Q: A loop tyrosine sits at the binding site of our target, an X8 domain-containing protein from Lupinus angustifolius.

The target reads: MGSCNSSSWCIAKYLANDTELKNNILYVCDFLDDCKLIQPGGSCFIPDTLINHASVVMNEYYAKKGRNTWNCYFSGSGLITQSDPSYGSCKYA

The starting 65-residue minibinder reads: MDEEIFKLAEKVIRELEKQGKKELLDEAEAAFFIIKQKAQTGEASTKEKKKFLKKFKKILKKAEQ

Predicted structure:
């Protein structure tokens, strides 16, 4: 069982609407009590889009909860990938 | 070229969603997310963009049979 923790990631689906993305951000940021990564000056702030910000925090939640499939459900707006979505300064957990 | 890749990816995603091919849909969405992020931050080389274009064409062929 004790393999590497970073073999899967959670991102927002392409067709998720803005309301879903905003709700996911609010829910996860309240849970984490820390969303500095997606705030101005954070390593994942740019690009400043809802889908980018939602994906970063959804993955933080997914990783903290144990990377179970239901931890990436987000009412059907989440997608689990085995491809690392990290870019530039923004490293997904 | 970015517009071409994104238009093809969108076509592939919508077609796979219509067909209910969940595994191929997940593959296409993840690939689109990655190339879009890299293109938006200026980190996608022309070689990488061509690789993703081929990937989307391949996925579309799989969706057709």
């Amino acid at each position: 069982m004790g393999s590497c923790n970073s073999s899967s990631w959670c991102i927002a689906k392409y067709l998720a609407n803005d309301t879903e993305l905003k709700n996911n951000i609010l829910y996860v940021c309240d849970f984490l009590d820390d969303c500095k990564l997606i705030q101005p000056g954070g390593s994942c702030f740019i690009p400043d889009t809802l889908i980018n910000h939602a994906s970063v925090v959804m993955n933080e939640y997914y990783a903290k909860k144990g990377r179970n499939t239901w931890n990436c459900y987000f009412s059907g707006s989440g997608l689990i990938t085995q491809s690392d979505p990290s870019y530039g300064s923004c490293k997904y957990a | 070229m970015d517009e071409e890749i994104f238009k093809l990816a969108e076509k592939v995603i919508r077609e796979l969603e219509k067909q209910g091919k969940k595994e191929l849909l997940d593959e296409a969405e993840a690939a689109f997310f990655i190339i879009k992020q890299k293109a938006q931050t200026g980190e996608a080389s022309t070689k990488e963009k061509k690789k993703f274009l081929k990937k989307f064409k391949k996925i579309l062929k799989k969706a057709e049979q």

How are mutations judged?

A: Structures and effects on binding are all computed, not measured. Each mutant is compared with the template, the best design so far.

Q: What about Arg14Asn with Glu29Lys? Binder Arg14 grazes target Leu15, while Glu29 lies against target Lys13 and hydrogen-bonds to Tyr14's backbone.

A: The pair is predicted to be very harmful. No reliable binding position emerges. Repulsion between the new lysine and target Lys13 may contribute.

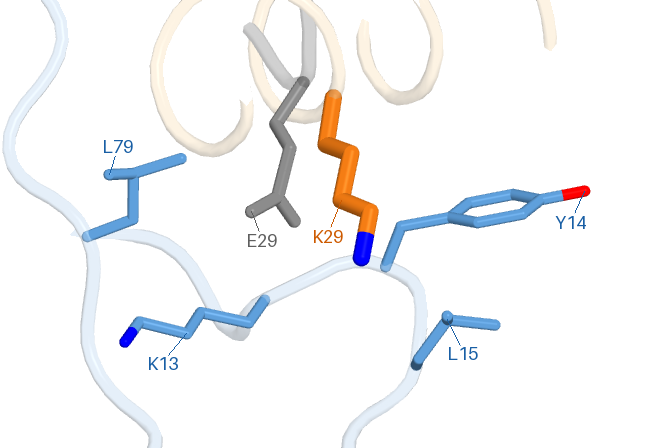
Glu29Lys near Lys13 and Tyr14, with the old side chain gray, the new orange and the target blue. Only one of the repeated predictions is pictured each time, with dashes for its possible hydrogen bonds; some don't hold up in repeat predictions, and the text doesn't count them.

Q: And Glu17Asp with Ala30Ile? Glu17 skims target Leu15; Ala30 hardly reaches target Ile11, Leu79 and Thr81.

A: These are predicted to be helpful, and become the template. Binder Asp17 and Leu25 settle against Leu15, and Ile30 against Leu79 and Thr81, probably filling space alanine leaves empty.

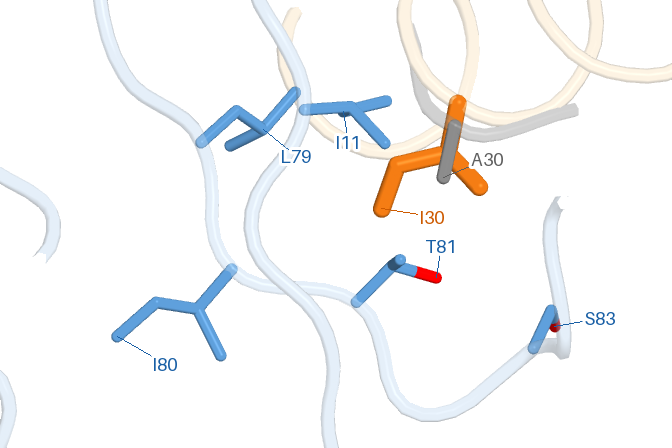
Ala30Ile beside target Ile11, Leu79 and Thr81.

Q: Glu29Asn with Lys36Arg? Glu29 now contacts target Lys13 and Leu79 and bonds to the Tyr14 and Leu15 backbone. Lys36 brushes target Tyr14 and Ile51.

A: The change is predicted to be harmless, without gain, so the template stands. Asn29 keeps Leu79 and the Tyr14 bond, and Arg36 stays peripheral. Binder Arg14 gains Leu15 as Leu25 loses it, perhaps offsetting some losses.

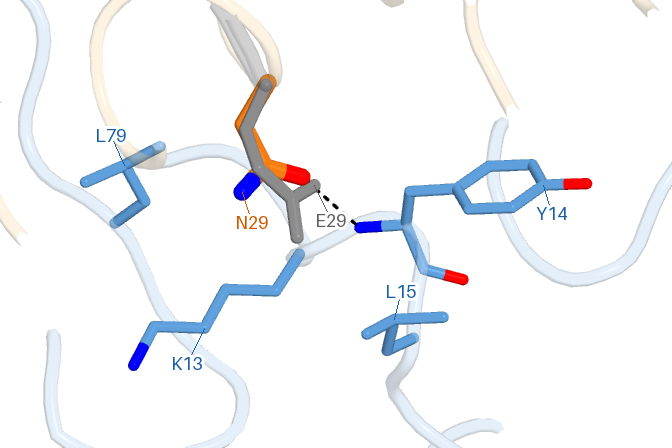
Glu29Asn near target Tyr14 and Leu15.

Q: Ile30Phe with Gln40Asp? Ile30 rests on target Leu79 and Thr81; Gln40 grazes target Pro47.

A: This mutant is predicted to be harmful. Asp40 meets Pro47, but Phe30 leaves Leu79 for target Ser83, Asp84 and Pro85. Contacts shift elsewhere too, suggesting the ring is too bulky.

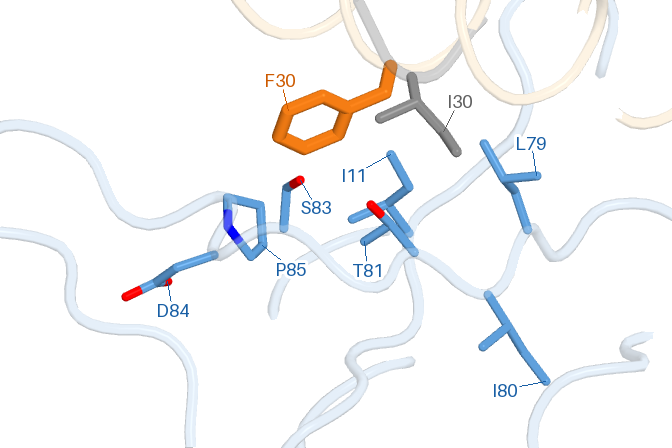
Ile30Phe near target Thr81 and Pro85.

Q: Glu10Arg with Asp17Gln? Glu10 touches and hydrogen-bonds to target Tyr14; Asp17 leans on target Leu15.

A: Both together are predicted to be harmless, though neither is kept. The new residues touch the same partners without the hydrogen bond, which therefore may be dispensable.

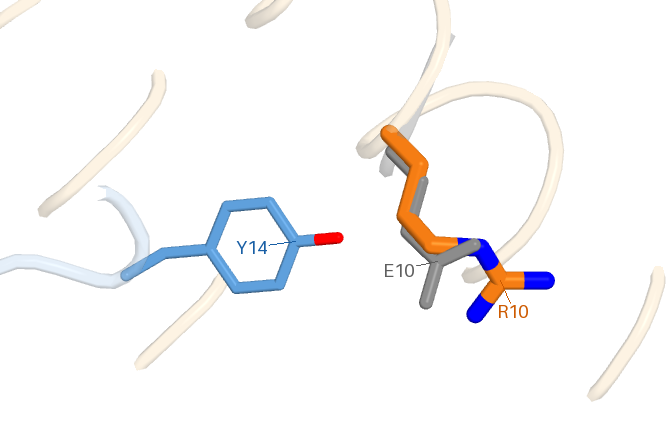
Glu10Arg beside target Tyr14.

Q: Glu10Asp with Glu29Gln? Both glutamates hydrogen-bond to target Tyr14, and Glu29 to Leu15's backbone too.

A: The pairing is predicted to be helpful and is carried forward. Unchanged contacts leave the gain unexplained, though glutamine's amide can both donate and accept backbone hydrogen bonds.

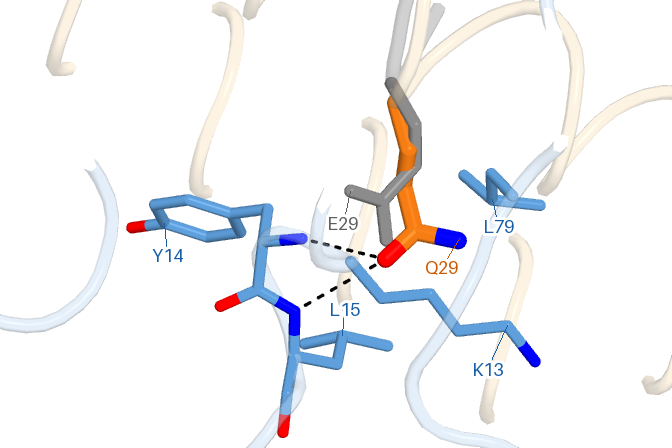
Glu29Gln near target Tyr14 and Leu15.

Q: Phe33Leu with Gln37Arg? Phe33 covers target Ile11, Ser55 and Pro85; Gln37 meets target Tyr87.

A: Their combined effect is predicted to be harmful. Leu33 retains only Ile11, while Arg37 adds hydrogen bonds to target Asn52 and Tyr92. Lost packing or a poorly accommodated arginine could outweigh those bonds.

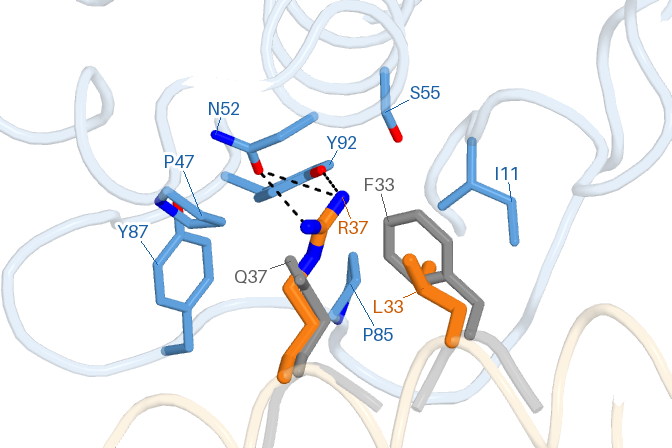
Gln37Arg and Phe33Leu near target Ile11, Asn52 and Tyr87.

Q: Ile30Tyr with Gln40Gly? In this template, Ile30 touches target Thr81 and Gln40 target Pro47.

A: These swaps are predicted to be harmful. Tyr30 bonds to the backbone of target Ser83 and Asp84, but binder Gln29 loses Leu79 and Gly40 scarcely reaches Pro47. The ring may fit badly, and glycine tends to destabilize helices.

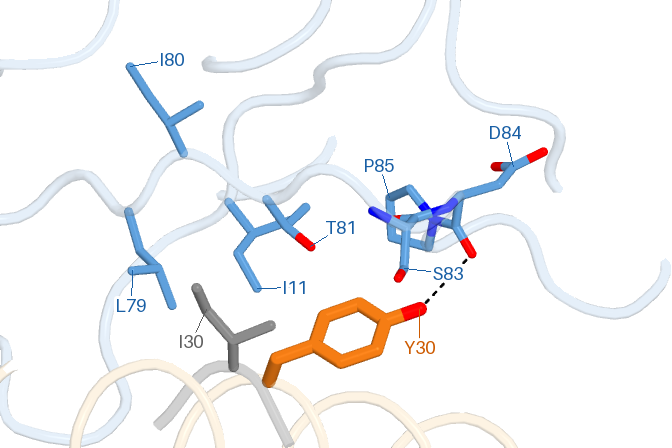
Ile30Tyr near target Ser83 and Asp84.

Q: Gln29Leu with Gln37Asn? Gln29 bonds to the target's Tyr14 and Leu15 backbone; Gln37 rests on target Tyr87.

A: The result is predicted to be harmful. Packing survives at both positions, but leucine's side chain cannot hydrogen-bond, a likely cause.

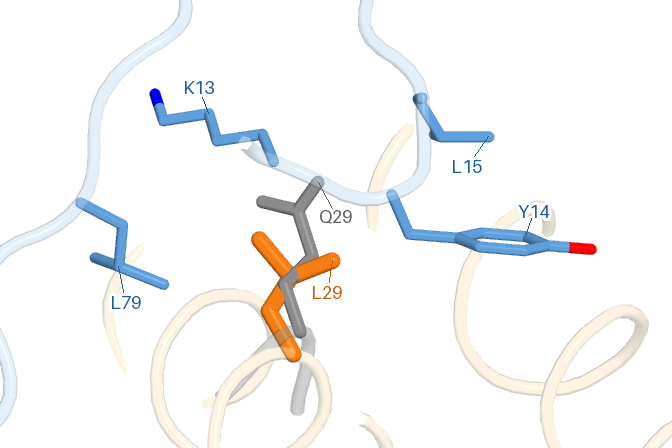
Gln29Leu near target Tyr14 and Leu15.

Q: Asp17Pro with Phe33Leu? Asp17 contacts target Leu15; Phe33 spans target Ile11, Ser55 and Pro85.

A: This combination is predicted to be harmful. Leu33 keeps only Ile11, which binder Ile30 also reaches. Pro17 largely loses Leu15 and may distort the first helix.

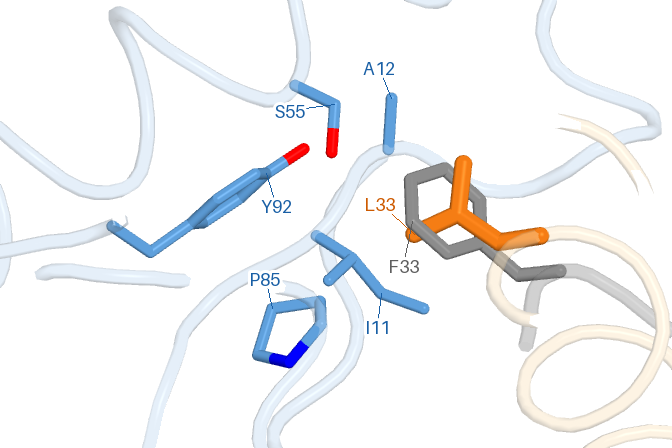
Phe33Leu near target Ile11 and Pro85.

Q: Leu24Glu with Phe33Leu? Leu24 has no lasting target contact, and Phe33 has those same partners.

A: This mutant is predicted to be helpful, making it the template. Leu33 and Ile30 again share Ile11, so Leu33's earlier partners may explain those setbacks. Glu24 stays off the interface, and contacts don't explain the gain.

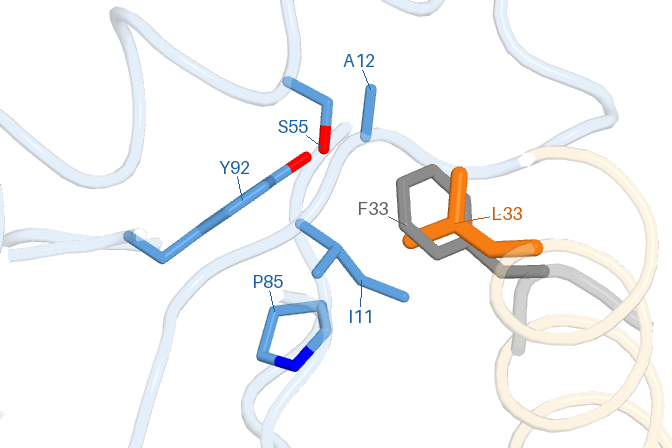
Phe33Leu beside target Ile11 and Ser55.

Q: Gln29Val with Thr41Leu? Gln29 holds the target's Tyr14 loop; Thr41 touches target Ile46 and Tyr87.

A: They are predicted to be severely harmful. The binder docks differently, with Val29 on target Pro47 and Tyr87, and Leu41 grazing Leu79. Losing Gln29's backbone bonds may unseat it.

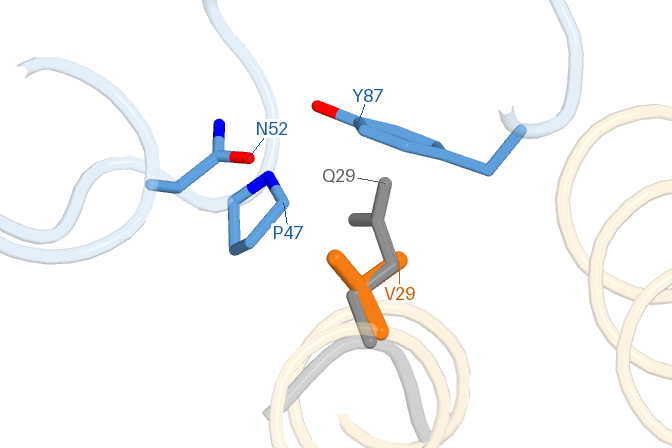
Gln29Val near target Pro47 and Tyr87, with the old binder overlaid on the new pose.

Q: Leu25Ile with Lys36Met? Leu25 rests against target Leu15; Lys36 skims target Ile51.

A: The pair is predicted to be strongly harmful. Met36 stays marginal, Ile25 loses Leu15, and binder Ile30 trades Ile11 for Leu79. Isoleucine's earlier branching may spoil the fit at 25.

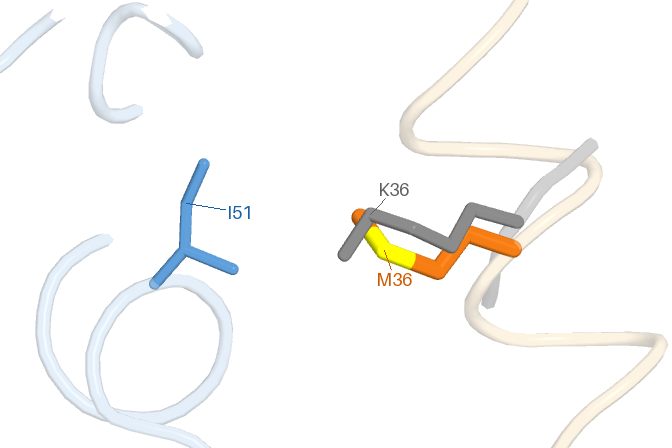
Lys36Met beside target Ile51.

Q: Arg14Glu with Gln37Asp? Binder Arg14 brushes target Tyr14 and Leu15; Gln37 touches target Tyr87 and here bonds to Asn52.

A: These are predicted to be very harmful, leaving no dependable pose. The added negative charge might be responsible, though both mutants that replace Arg14 lose their pose.

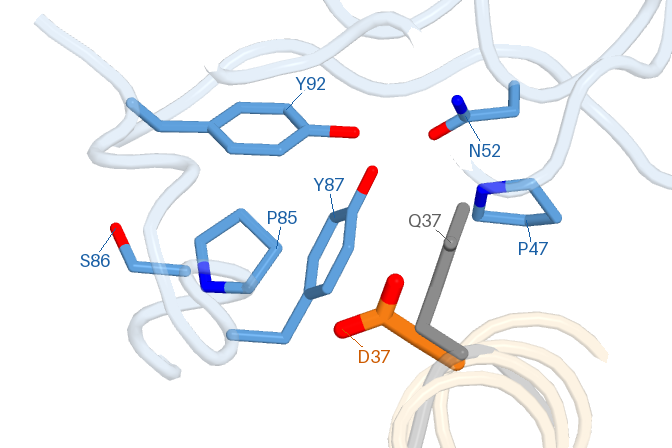
Gln37Asp near target Asn52 and Tyr87, overlaid on the earlier design's pose.

Q: Asp10Gln with Gln29Glu? Asp10 bonds to target Tyr14; Gln29 bonds to the Tyr14 and Leu15 backbone and touches Leu79.

A: This exchange is predicted to be markedly harmful. Gln10 preserves its contacts, whereas Glu29 loses Leu79 and the Leu15 bond, hinting that the neutral amide suits this loop better.

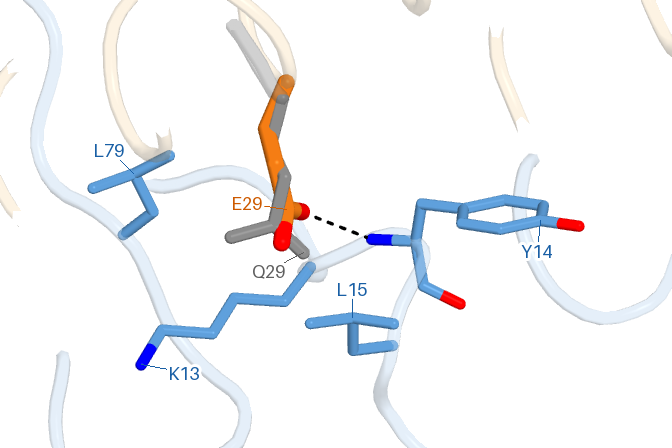
Gln29Glu near target Leu15 and Leu79.

Q: Ile30Leu with Glu43Lys? Ile30 touches target Ile11 and Thr81; Glu43 bonds to target Gly88's backbone.

A: Together they are predicted to be highly harmful. Leu30 loses Ile11, Lys43 lets go of the target, and binder Gln29 loses Leu79. Altered shape or reversed charge could be to blame.

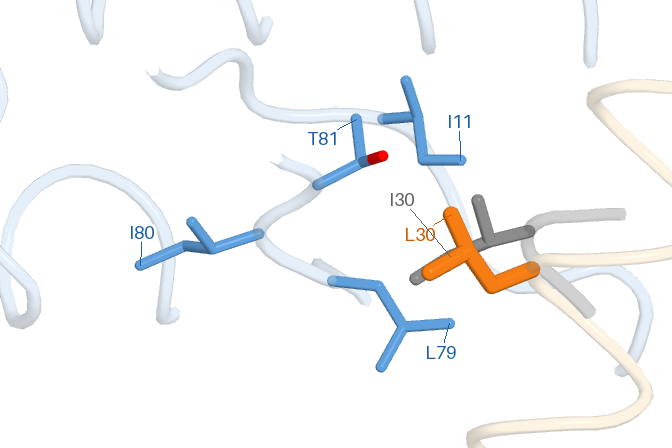
Ile30Leu near target Ile11 and Thr81.

Q: Leu25Tyr with Glu43Gln? Leu25 contacts target Leu15, and Glu43 the target's Gly88 backbone.

A: The mutant is predicted to be very harmful. Both contacts persist, yet binder Ile13 and Gln29 lose hold of Leu15, and Ile30 moves from Ile11 to Leu79. The larger tyrosine may push its neighbors aside.

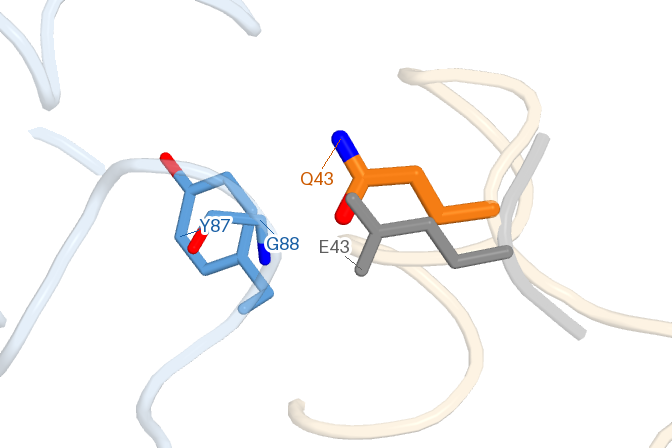
Glu43Gln beside target Gly88.

Q: Lys36Met with Gln37Thr? Lys36 grazes target Ile51; Gln37 bonds to target Asn52 and touches Tyr87.

A: These mutations are predicted to be helpful and are kept. Thr37 retains Tyr87 without the Asn52 bond, and Met36 only brushes Tyr14 and Ile51. Contacts offer no clear reason, but Met36's success here points to Leu25Ile in its earlier setback.

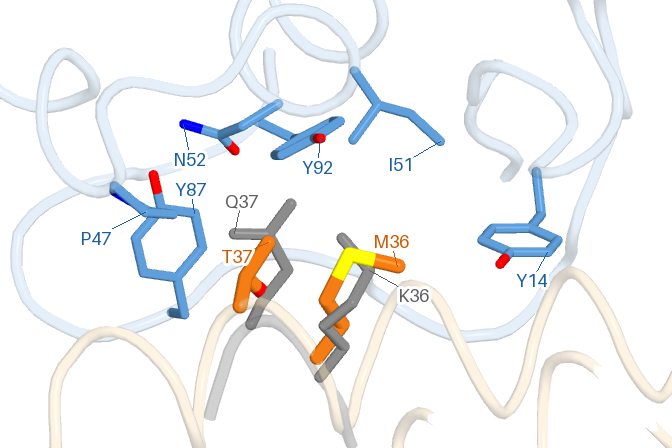
Gln37Thr and Lys36Met near target Ile51, Asn52 and Tyr87.

Q: Which design is best overall?

A: That last mutant, predicted to bind far better than the start, with a confidently modelled interface. It carries Glu10Asp, Glu17Asp, Leu24Glu, Glu29Gln, Ala30Ile, Phe33Leu, Lys36Met and Gln37Thr.

Its sequence is: MDEEIFKLADKVIRELDKQGKKEELDEAQIAFLIIMTKAQTGEASTKEKKKFLKKFKKILKKAEQ

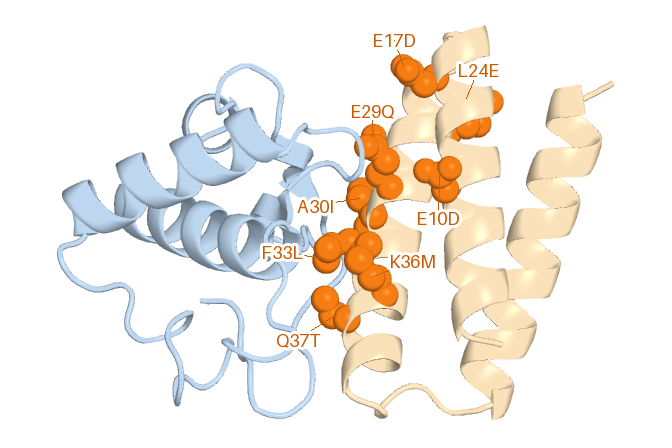
The final complex, with the target pale blue, the binder pale orange and mutated side chains as orange spheres.

Q: What does this target want from a binder?

A: The predictions favor surrounding target Tyr14 and Leu15 with binder Asp10, Ile13, Arg14, Asp17, Leu25 and Phe32, while a neutral amide, Gln29, bonds to their backbone. Medium aliphatic side chains, Ile30 and Leu33, suit target Ile11. Small threonines at 37 and 41 meet target Tyr87, and acidic Glu43 bonds to Gly88.

They disfavor lysine or hydrophobic residues at 29, rings or leucine at 30, arginine or aspartate at 37, proline at 17, and replacing Arg14, Leu25 or Glu43. Because the mutations come in pairs, each individual preference remains an inference.